# Editing a minibinder against dUTP diphosphatase

An arginine stands at the edge of a largely hydrophobic patch on dUTP diphosphatase, the enzyme that breaks down dUTP. That patch is the site for a 67-residue minibinder. All structures and binding effects here are computed predictions, and none has been measured.

The target sequence: MKLYIKPLSDIARQYYADHGHFHAGDAGLDLFVLEDQTFEAGETRALHLGIQCEPEDGRAYLLMPRSSISRTPLRMANSIGLIDGGYRGEIIAVCDNIKGAPYTVHQGDRLFQLVGLDGSSIEYELRDELSATTRGGGGFGSTGLPGTPRGSAQSQGR

The starting binder: GREENIELLTNFLAKKFDMDKKEARRVVEIYFDKLEKEGGQIPIHKGNYDDKEEVKKYFRKILKENQ

Folding the sequences together gives this model.
């Protein structure tokens, strides 16, 4: 499948402008950590991946961990995310630090991927703007964690 | 459309986690119903992604809760 990607910062634009050949043989589209962040022992934290996406065919797609995450103390709290084809919000990965020590993710780390519903590879093209949909840009369904755009008008803290 | 999306994800999950295809389809239908109602980015699994048996147990729990 093909995604149109809107980078939300200059750093995101730089990482997605030059994705190289290391995507060869992978089913998914690698996503990048955009800034250094430290997870305290046992902390859950939302990683804002700094992109919005529009599938060319309007199909739903998946957010999944890459195998590289197994070498870290991090595990995704939403380990398989189903993303609506009309979703225009930011792609967010929520992770737990499951070890007893602080751990720092670094800018440029590739721990997550987007995958087609059949596990197929994703091609992409950068865009300055994405098309609007009648569904709008909904948030993380019912997770309610910090950084949820859909819940901003309501009481937060869940 | 919806039927095609359900079939694609059903086959993927059944293969990836060694699931019964009929069980996988029922799980996928529940999550597409939720997606159509809520939109956005929804988790369809929580827990240890690396453990296929734990993933299957999680989905069986989802099926029981949505009977």
């Amino acid at each position: 499948m093909k995604l149109y990607i809107k980078p939300l910062s200059d750093i995101a634009r730089q990482y997605y402008a030059d994705h190289g050949h290391f995507h060869a043989g992978d089913a998914g589209l690698d996503l990048f950590v955009l800034e250094d962040q430290t997870f305290e022992a046992g902390e859950t934290r939302a990683l804002h991946l700094g992109i919005q996406c529009e599938p060319e065919d309007g199909r739903a797609y998946l957010l999944m961990p890459r195998s590289s995450i197994s070498r870290t103390p991090l595990r995704m709290a939403n380990s398989i995310g189903l993303i609506d084809g009309g979703y225009r919000g930011e792609i967010i990965a929520v992770c737990d630090n499951i070890k007893g020590a602080p751990y720092t993710v670094h800018q440029g780390d590739r721990l997550f991927q987007l995958v087609g519903l059949d596990g197929s590879s994703i091609e992409y093209e950068l865009r300055d703007e994405l098309s609007a949909t009648t569904r709008g840009g909904g948030g993380f369904g019912s997770t309610g964690l910090p950084g949820t755009p859909r819940g901003s008008a309501q009481s937060q803290g869940r | 459309g919806r039927e095609e999306n359900i079939e694609l994800l059903t086959n993927f999950l059944a293969k990836k986690f060694d699931m019964d295809k009929k069980e996988a389809r029922r799980v996928v239908e529940i999550y597409f119903d939720k997606l159509e109602k809520e939109g956005g980015q929804i988790p369809i699994h929580k827990g240890n992604y690396d453990d296929k048996e734990e993933v299957k147990k999680y989905f069986r729990k989802i099926l029981k809760e949505n009977q």

The arginine is the target's R59. The binder's first helix lies across it and the target's L62, M64 and L117, while the second helix reaches L82. A short binder strand pairs with the target strand around I80 and L82, and the following loop settles near the target's P65. Each round edits the running best, at first the starting binder, and is compared with it.

## Y31E and I42E

What happens with glutamates in the binder's second helix and strand? The model rates the design much less likely to bind and cannot place it reliably. Y31 only grazed the target's L82, while I42 rested against it and shared a backbone hydrogen bond with it. Charge beside that leucine is plausibly costly, though the edits can't be separated. Both are dropped.

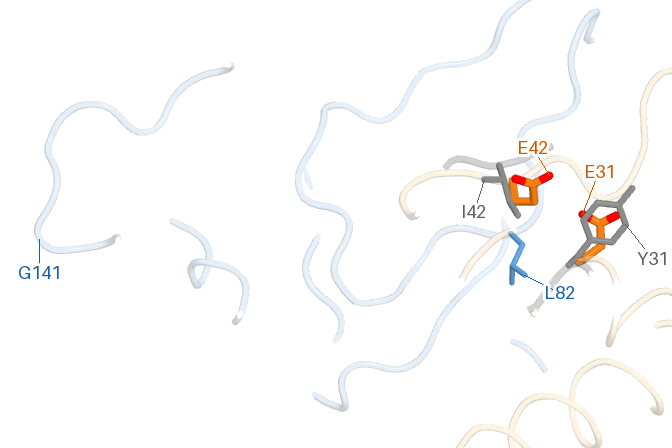
Y31E and I42E near the target's L82 and G141, with old side chains gray, new ones orange and target residues blue. In every panel, a dashed line is a polar contact in that particular model; the discussion ignores those that don't recur across predictions.

## F12I

Can isoleucine replace phenylalanine in the first helix? Binding becomes far less likely, by the model, and no dependable pose emerges. F12 spread over the target's L62, M64, D118 and G119, a surface that a shorter, branched side chain probably cannot cover. F12 stays.

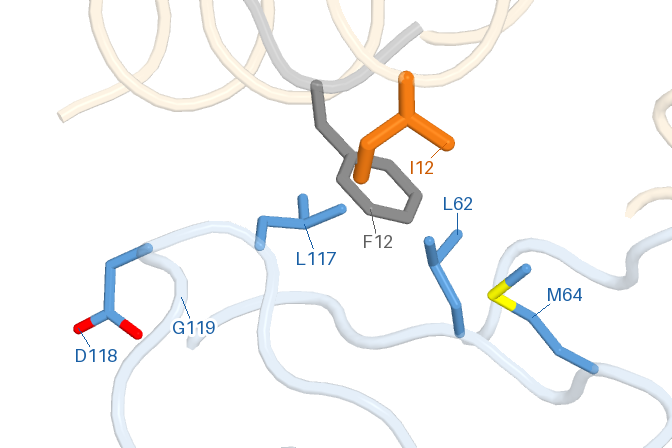
F12I with the target's L62, M64, L117, D118 and G119.

## N5Q and L8I

How do two conservative edits in the first helix fare? Together they make binding more likely in the model. N5 touched only the target's L117; the longer Q5 also reaches R59 and hydrogen-bonds to the backbone of A60. I8 keeps the leucine's contacts with L117 and D118 but lets go of R59. The new hydrogen bond may explain the gain, though neither edit is tested alone. This becomes the running best.

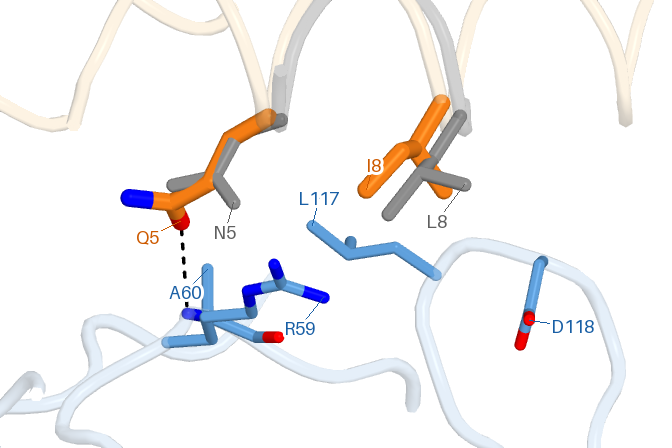
N5Q and L8I beside the target's R59, A60, L117 and D118.

## I44R

Does arginine suit the binder's strand? The model finds this version much less likely to bind. I44 lay against the target's I80 and L82, with a backbone hydrogen bond to I80. R44 instead meets A77 and forms a salt bridge with D96, and the binder's H45 switches its backbone pairing from the target's S79 to A77. The salt bridge apparently cannot repay the disrupted pairing and lost hydrophobic contact, so I44 remains.

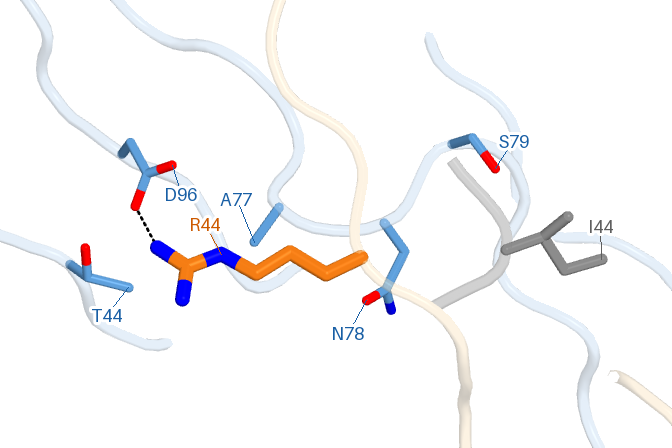
I44R near the target's A77, N78, S79 and D96, with the old binder laid onto the new pose.

## Q41N and I44Y

What about shortening one strand residue and enlarging another? The predicted chance of binding falls sharply. Q41 touched the target's I83 and Y87 and hydrogen-bonded to the backbone of I92, whereas N41 holds nothing consistently. Y44 only skims A77, N78 and I80. The binder shifts, losing backbone bonds to the target's S79, I80, L82 and D84. Either edit could be unsettling the strand, and neither is kept.

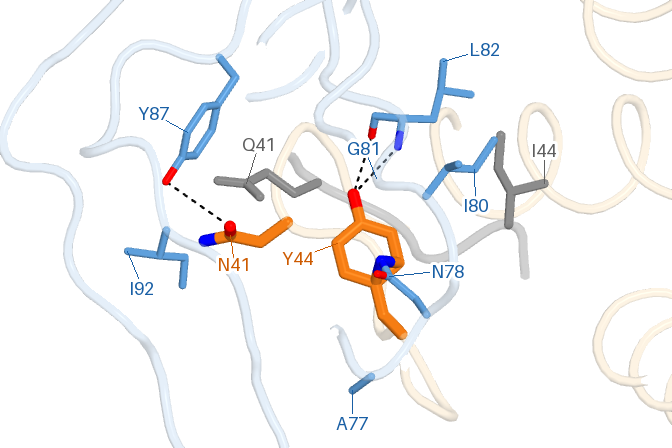
Q41N and I44Y among the target's A77, N78, I80, L82, Y87 and I92.

## I8H

Can position 8 in the first helix take a histidine? By the model, the design is about as likely to bind as before. H8 touches the target's L117 and D118 just as I8 did, suggesting some tolerance for polarity here. The running best keeps I8.

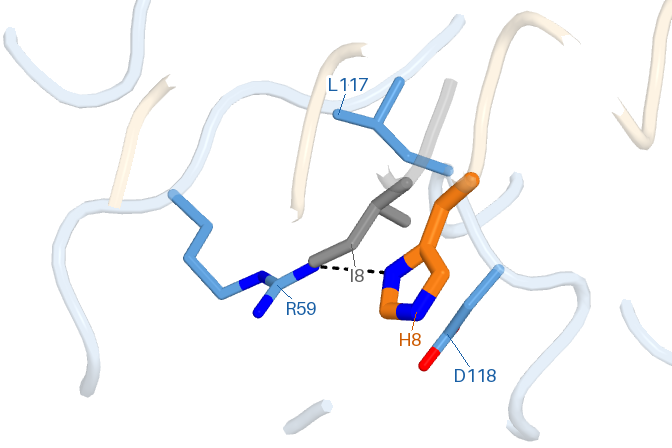
I8H with the target's R59, L117 and D118.

## L9A

What if the neighboring leucine shrinks to alanine? The model judges binding less likely. L9 sat against the target's L62 and L117, but A9 just brushes L117. The binder's F32 and H45 pick up contacts with the target's L117 and S79, respectively, which seemingly do not make up for the missing hydrophobic bulk. L9 is retained.

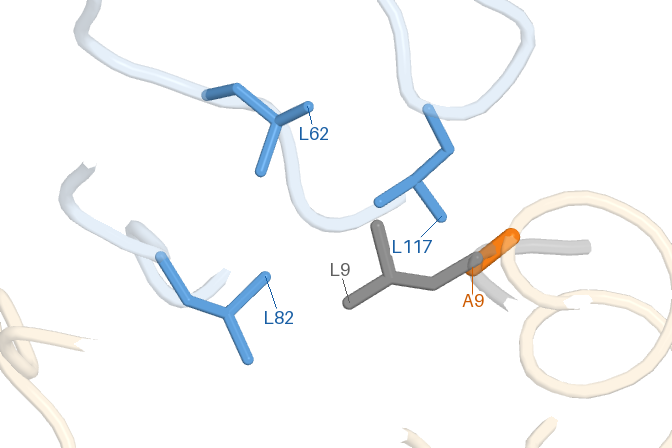
L9A beside the target's L62, L82 and L117.

## Y49W

Does a larger ring in the binder's loop matter? The predicted likelihood of binding is essentially unchanged. Y49 lay against the target's M64 and P65; W49 leans on I80 instead, and the binder's F17 loses its own contact with I80. This looks like an even exchange of hydrophobic contacts, and Y49 stays.

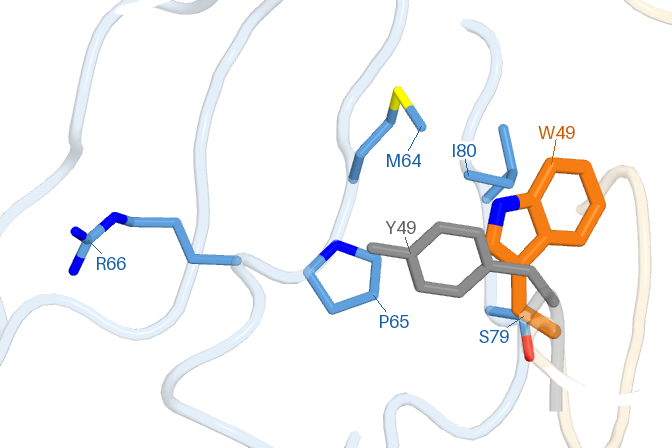
Y49W near the target's M64, P65, S79 and I80.

## F17M and L35I

Can two hydrophobic residues be traded for others? This pair is less likely to bind, according to the model. F17 touched the target's I80, and the flexible M17 finds no lasting partner. In the second helix, I35 keeps the leucine's contacts with the target's L82 and D84 and adds I83. The binder's H45 rests against the target's S79 but loses a hydrogen bond to it. Losing the ring is a plausible but unproven cause, and both edits are discarded.

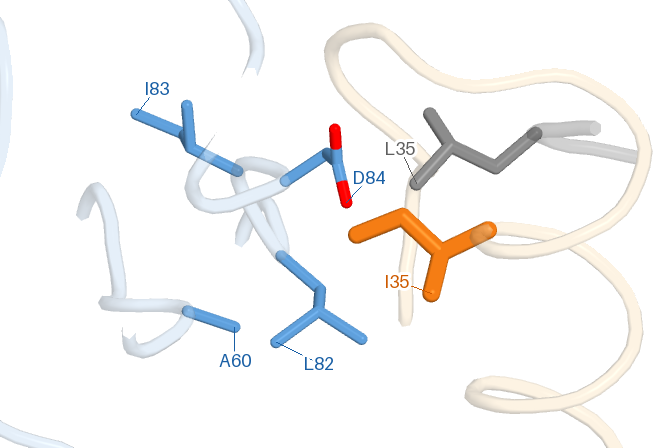
L35I with the target's A60, L82, I83 and D84.

## Q5R

How does arginine do at position 5? The model makes binding far less likely and offers no trustworthy pose. Q5 lay against the target's R59 and L117 and hydrogen-bonded to the backbone of A60. An arginine would put positive charge beside R59, so repulsion is a reasonable explanation. Q5 remains.

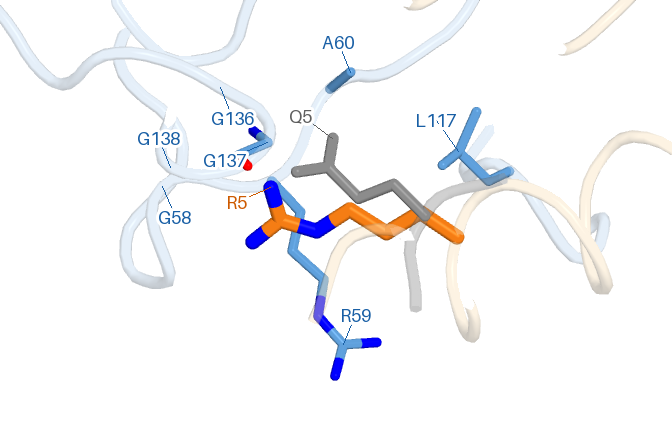
Q5R near the target's R59, A60 and L117.

## I44N

Will a small polar residue serve at position 44? Binding is less likely, by the model. N44 only grazes the target's A77, N78 and V94, giving up isoleucine's hold on I80 and L82. Nearby, the binder's P43 loses touch with the target's N78, and H45 loses a hydrogen bond to S79. Together with the arginine and tyrosine variants, this suggests that a compact hydrophobic side chain seats the strand. I44 is kept.

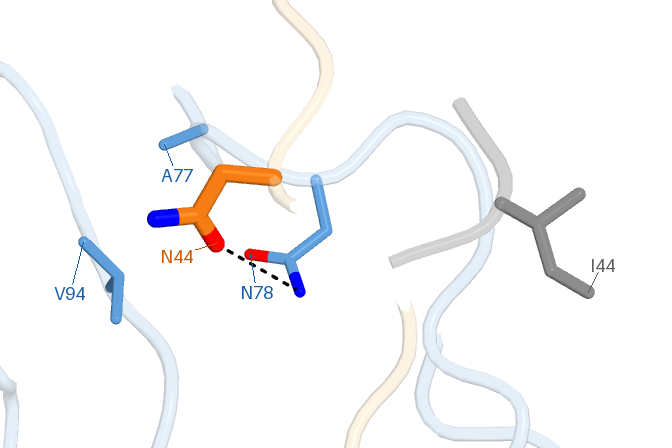
I44N near the target's A77, N78 and V94, with the old binder laid onto the new pose.

## G39D and P43A

What comes of replacing a loop glycine and a strand proline? The design comes out less likely to bind in the model. G39 brushed the target's D84, D39 brushes Y87, and A43 touches N78 as P43 did. These contacts don't explain the decline, though both edits alter the shapes the backbone can adopt. Neither carries forward.

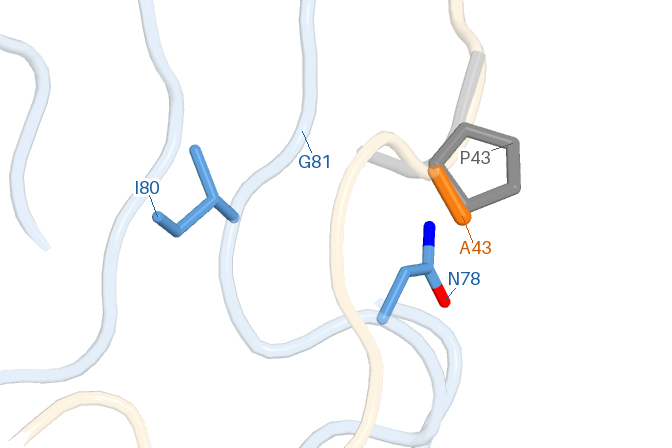
P43A beside the target's N78, I80 and G81.

## F12Q and G40R

How do glutamine in the first helix and arginine before the strand fare? The model gives them a lower chance of binding. Q12 touches the target's D118 and hydrogen-bonds to the backbone of L117, but gives up the ring's contacts with L62 and G119. R40 preserves glycine's backbone bond to the target's D84. Lost ring coverage would fit the F12I result too, although R40 may contribute. Both are set aside.

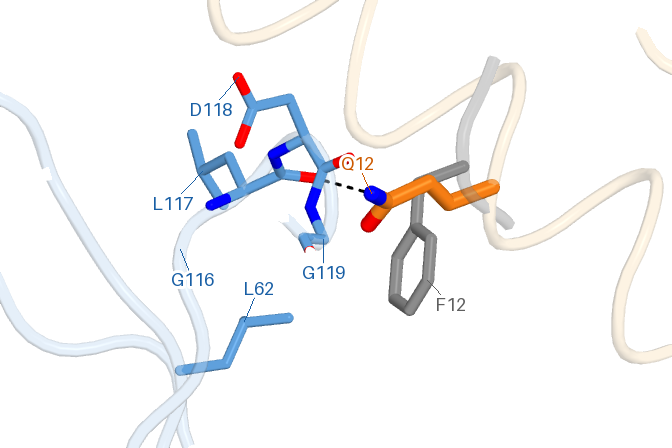
F12Q with the target's L62, L117, D118 and G119.

## Q41M

Does methionine suit the start of the binder's strand? With it, the design is more likely to bind, by the model. M41 keeps glutamine's contact with the target's I83 and reaches L63, while giving up Y87 and the hydrogen bond to I92. The binder's H45 also loses some hydrogen bonding to the target's S79. A long nonpolar side chain seems a better match for these hydrophobic neighbors, and the shorter N41 had found no grip. M41 joins the running best.

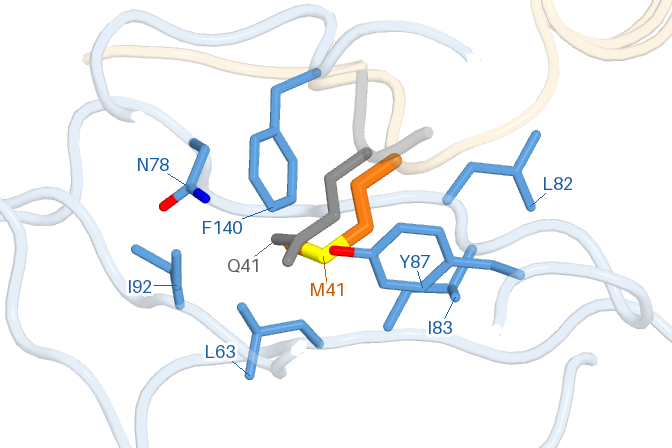
Q41M among the target's L63, I83, Y87 and I92.

## F32I and G40I

What do isoleucines do in the second helix and the loop after it? They leave the design much less likely to bind in the model, with no convincing placement. F32 rested on the target's A60 and L82, and G40 made a backbone bond to D84. A smaller side chain at 32 could leave a gap, and branching at 40 could strain the loop. The blame can't be assigned, and both are dropped.

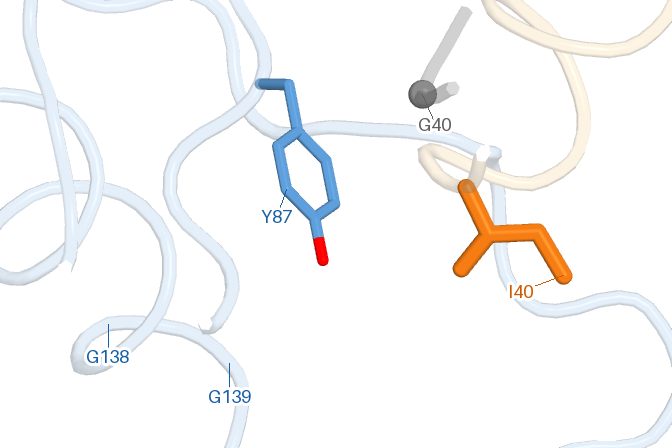
G40I near the target's Y87, G138 and G139.

## G40I and Y49R

And if G40I is paired with arginine in the loop after the strand? Predicted binding is far less likely, and the binder shifts. I40 loses the backbone bond to the target's D84 and merely skims L82. R49 keeps none of tyrosine's contacts with the target's M64, P65 and I80. A charged chain probably suits that nonpolar surface poorly, but G40I is also suspect, having appeared in the previous round. Neither edit stays.

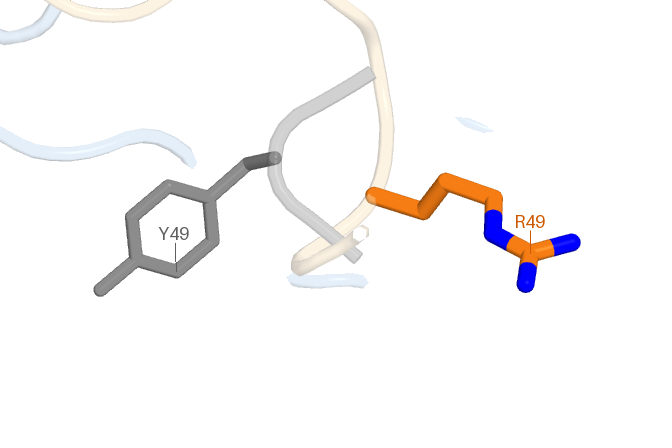
Y49R with the old binder laid onto the new pose and no target residue close enough to be drawn.

## Q5D and Y31H

What about aspartate in the first helix and histidine in the second? The model considers this design more likely to bind. D5 still touches the target's R59 and L117, and trades the hydrogen bond to A60 for a salt bridge with R59. H31 grazes the target's L82 as Y31 did, while the binder's H45 regains hydrogen bonds to S79 and touches I80. Charge pairing would fit the opposite result with Q5R, though H31 may share the credit. Both enter the running best.

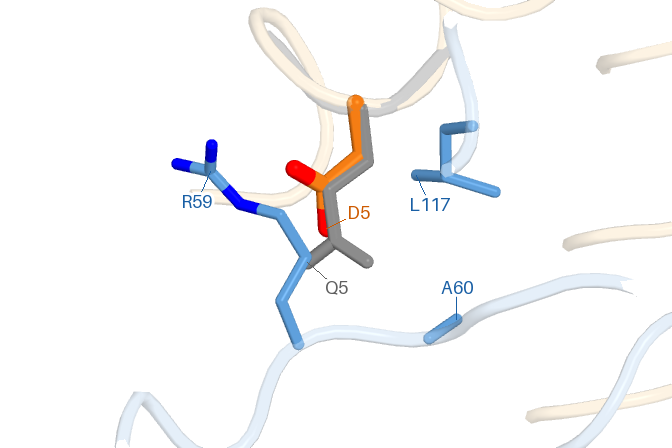
Q5D beside the target's R59, A60 and L117.

## Y49F

What does removing the loop tyrosine's hydroxyl do? Binding becomes more likely, by the model. F49 touches the same target residues as Y49, namely M64, P65, S79 and I80, so the contacts alone don't explain the gain. A plain ring may sit more comfortably on this mostly nonpolar surface than tyrosine or the bulkier tryptophan. F49 is carried forward.

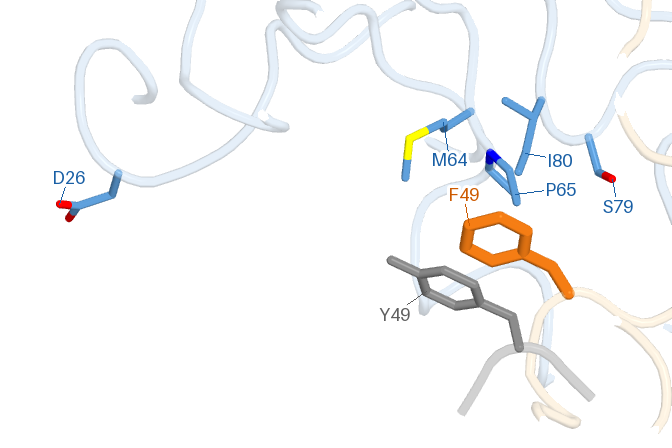
Y49F with the target's M64, P65, S79 and I80.

## N48D

How does a negative charge fare in the same loop? The model finds binding neither more nor less likely. N48 barely reached the target's R75, while D48 lies against it and forms a salt bridge. The attraction may be offset by the cost of drawing both charges away from water. N48 stays.

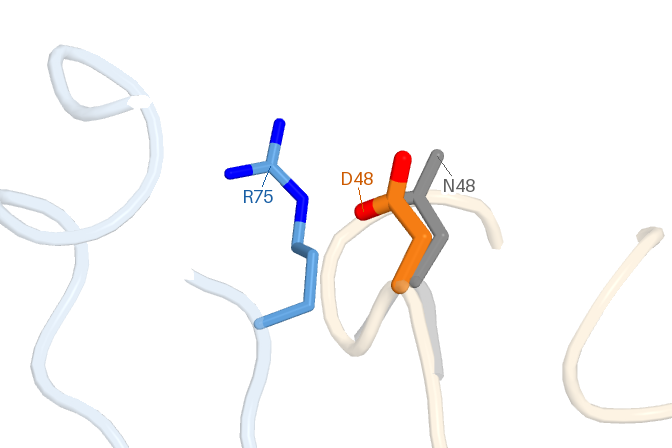
N48D beside the target's R75.

## The best design

The overall best carries N5D, L8I, Y31H, Q41M and Y49F relative to the start. By the model, it is far more likely to bind than the starting binder, and its interface is predicted with confidence.

Its sequence: GREEDIEILTNFLAKKFDMDKKEARRVVEIHFDKLEKEGGMIPIHKGNFDDKEEVKKYFRKILKENQ

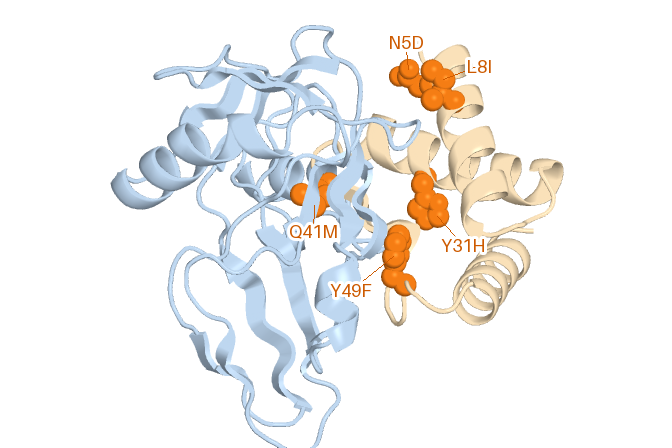
The whole final complex, with the target pale blue, the binder pale orange and side chains that differ from the start as orange spheres.

## What this target wants

The predictions favor a binder strand that pairs with the target's backbone at S79, I80 and L82, with a further bond from binder G40 to the target's D84. Along that strand, they favor methionine at 41 for the target's L63 and I83, and isoleucine at 44 for I80 and L82. Keeping the binder's G40, I42 and P43 is prudent, though each was changed only alongside another edit.

On the first helix, the predictions favor leucine at 9 and phenylalanine at 12 to cover the target's L62 and L117. Position 8 looks more forgiving, and an acid at 5 appears to complement the target's R59. In the loop, phenylalanine at 49 does best against the target's M64, P65 and I80. The binder's F17, F32 and L35 round out the hydrophobic face, with less direct evidence for each.

The model disfavors arginine at 5, loss of the ring at 12, alanine at 9, and polar or bulky replacements at 44. Isoleucine at 40 and charge at 42 or 49 are suspect. A new salt bridge is no guarantee of better predicted binding, especially when it costs strand pairing or hydrophobic contact.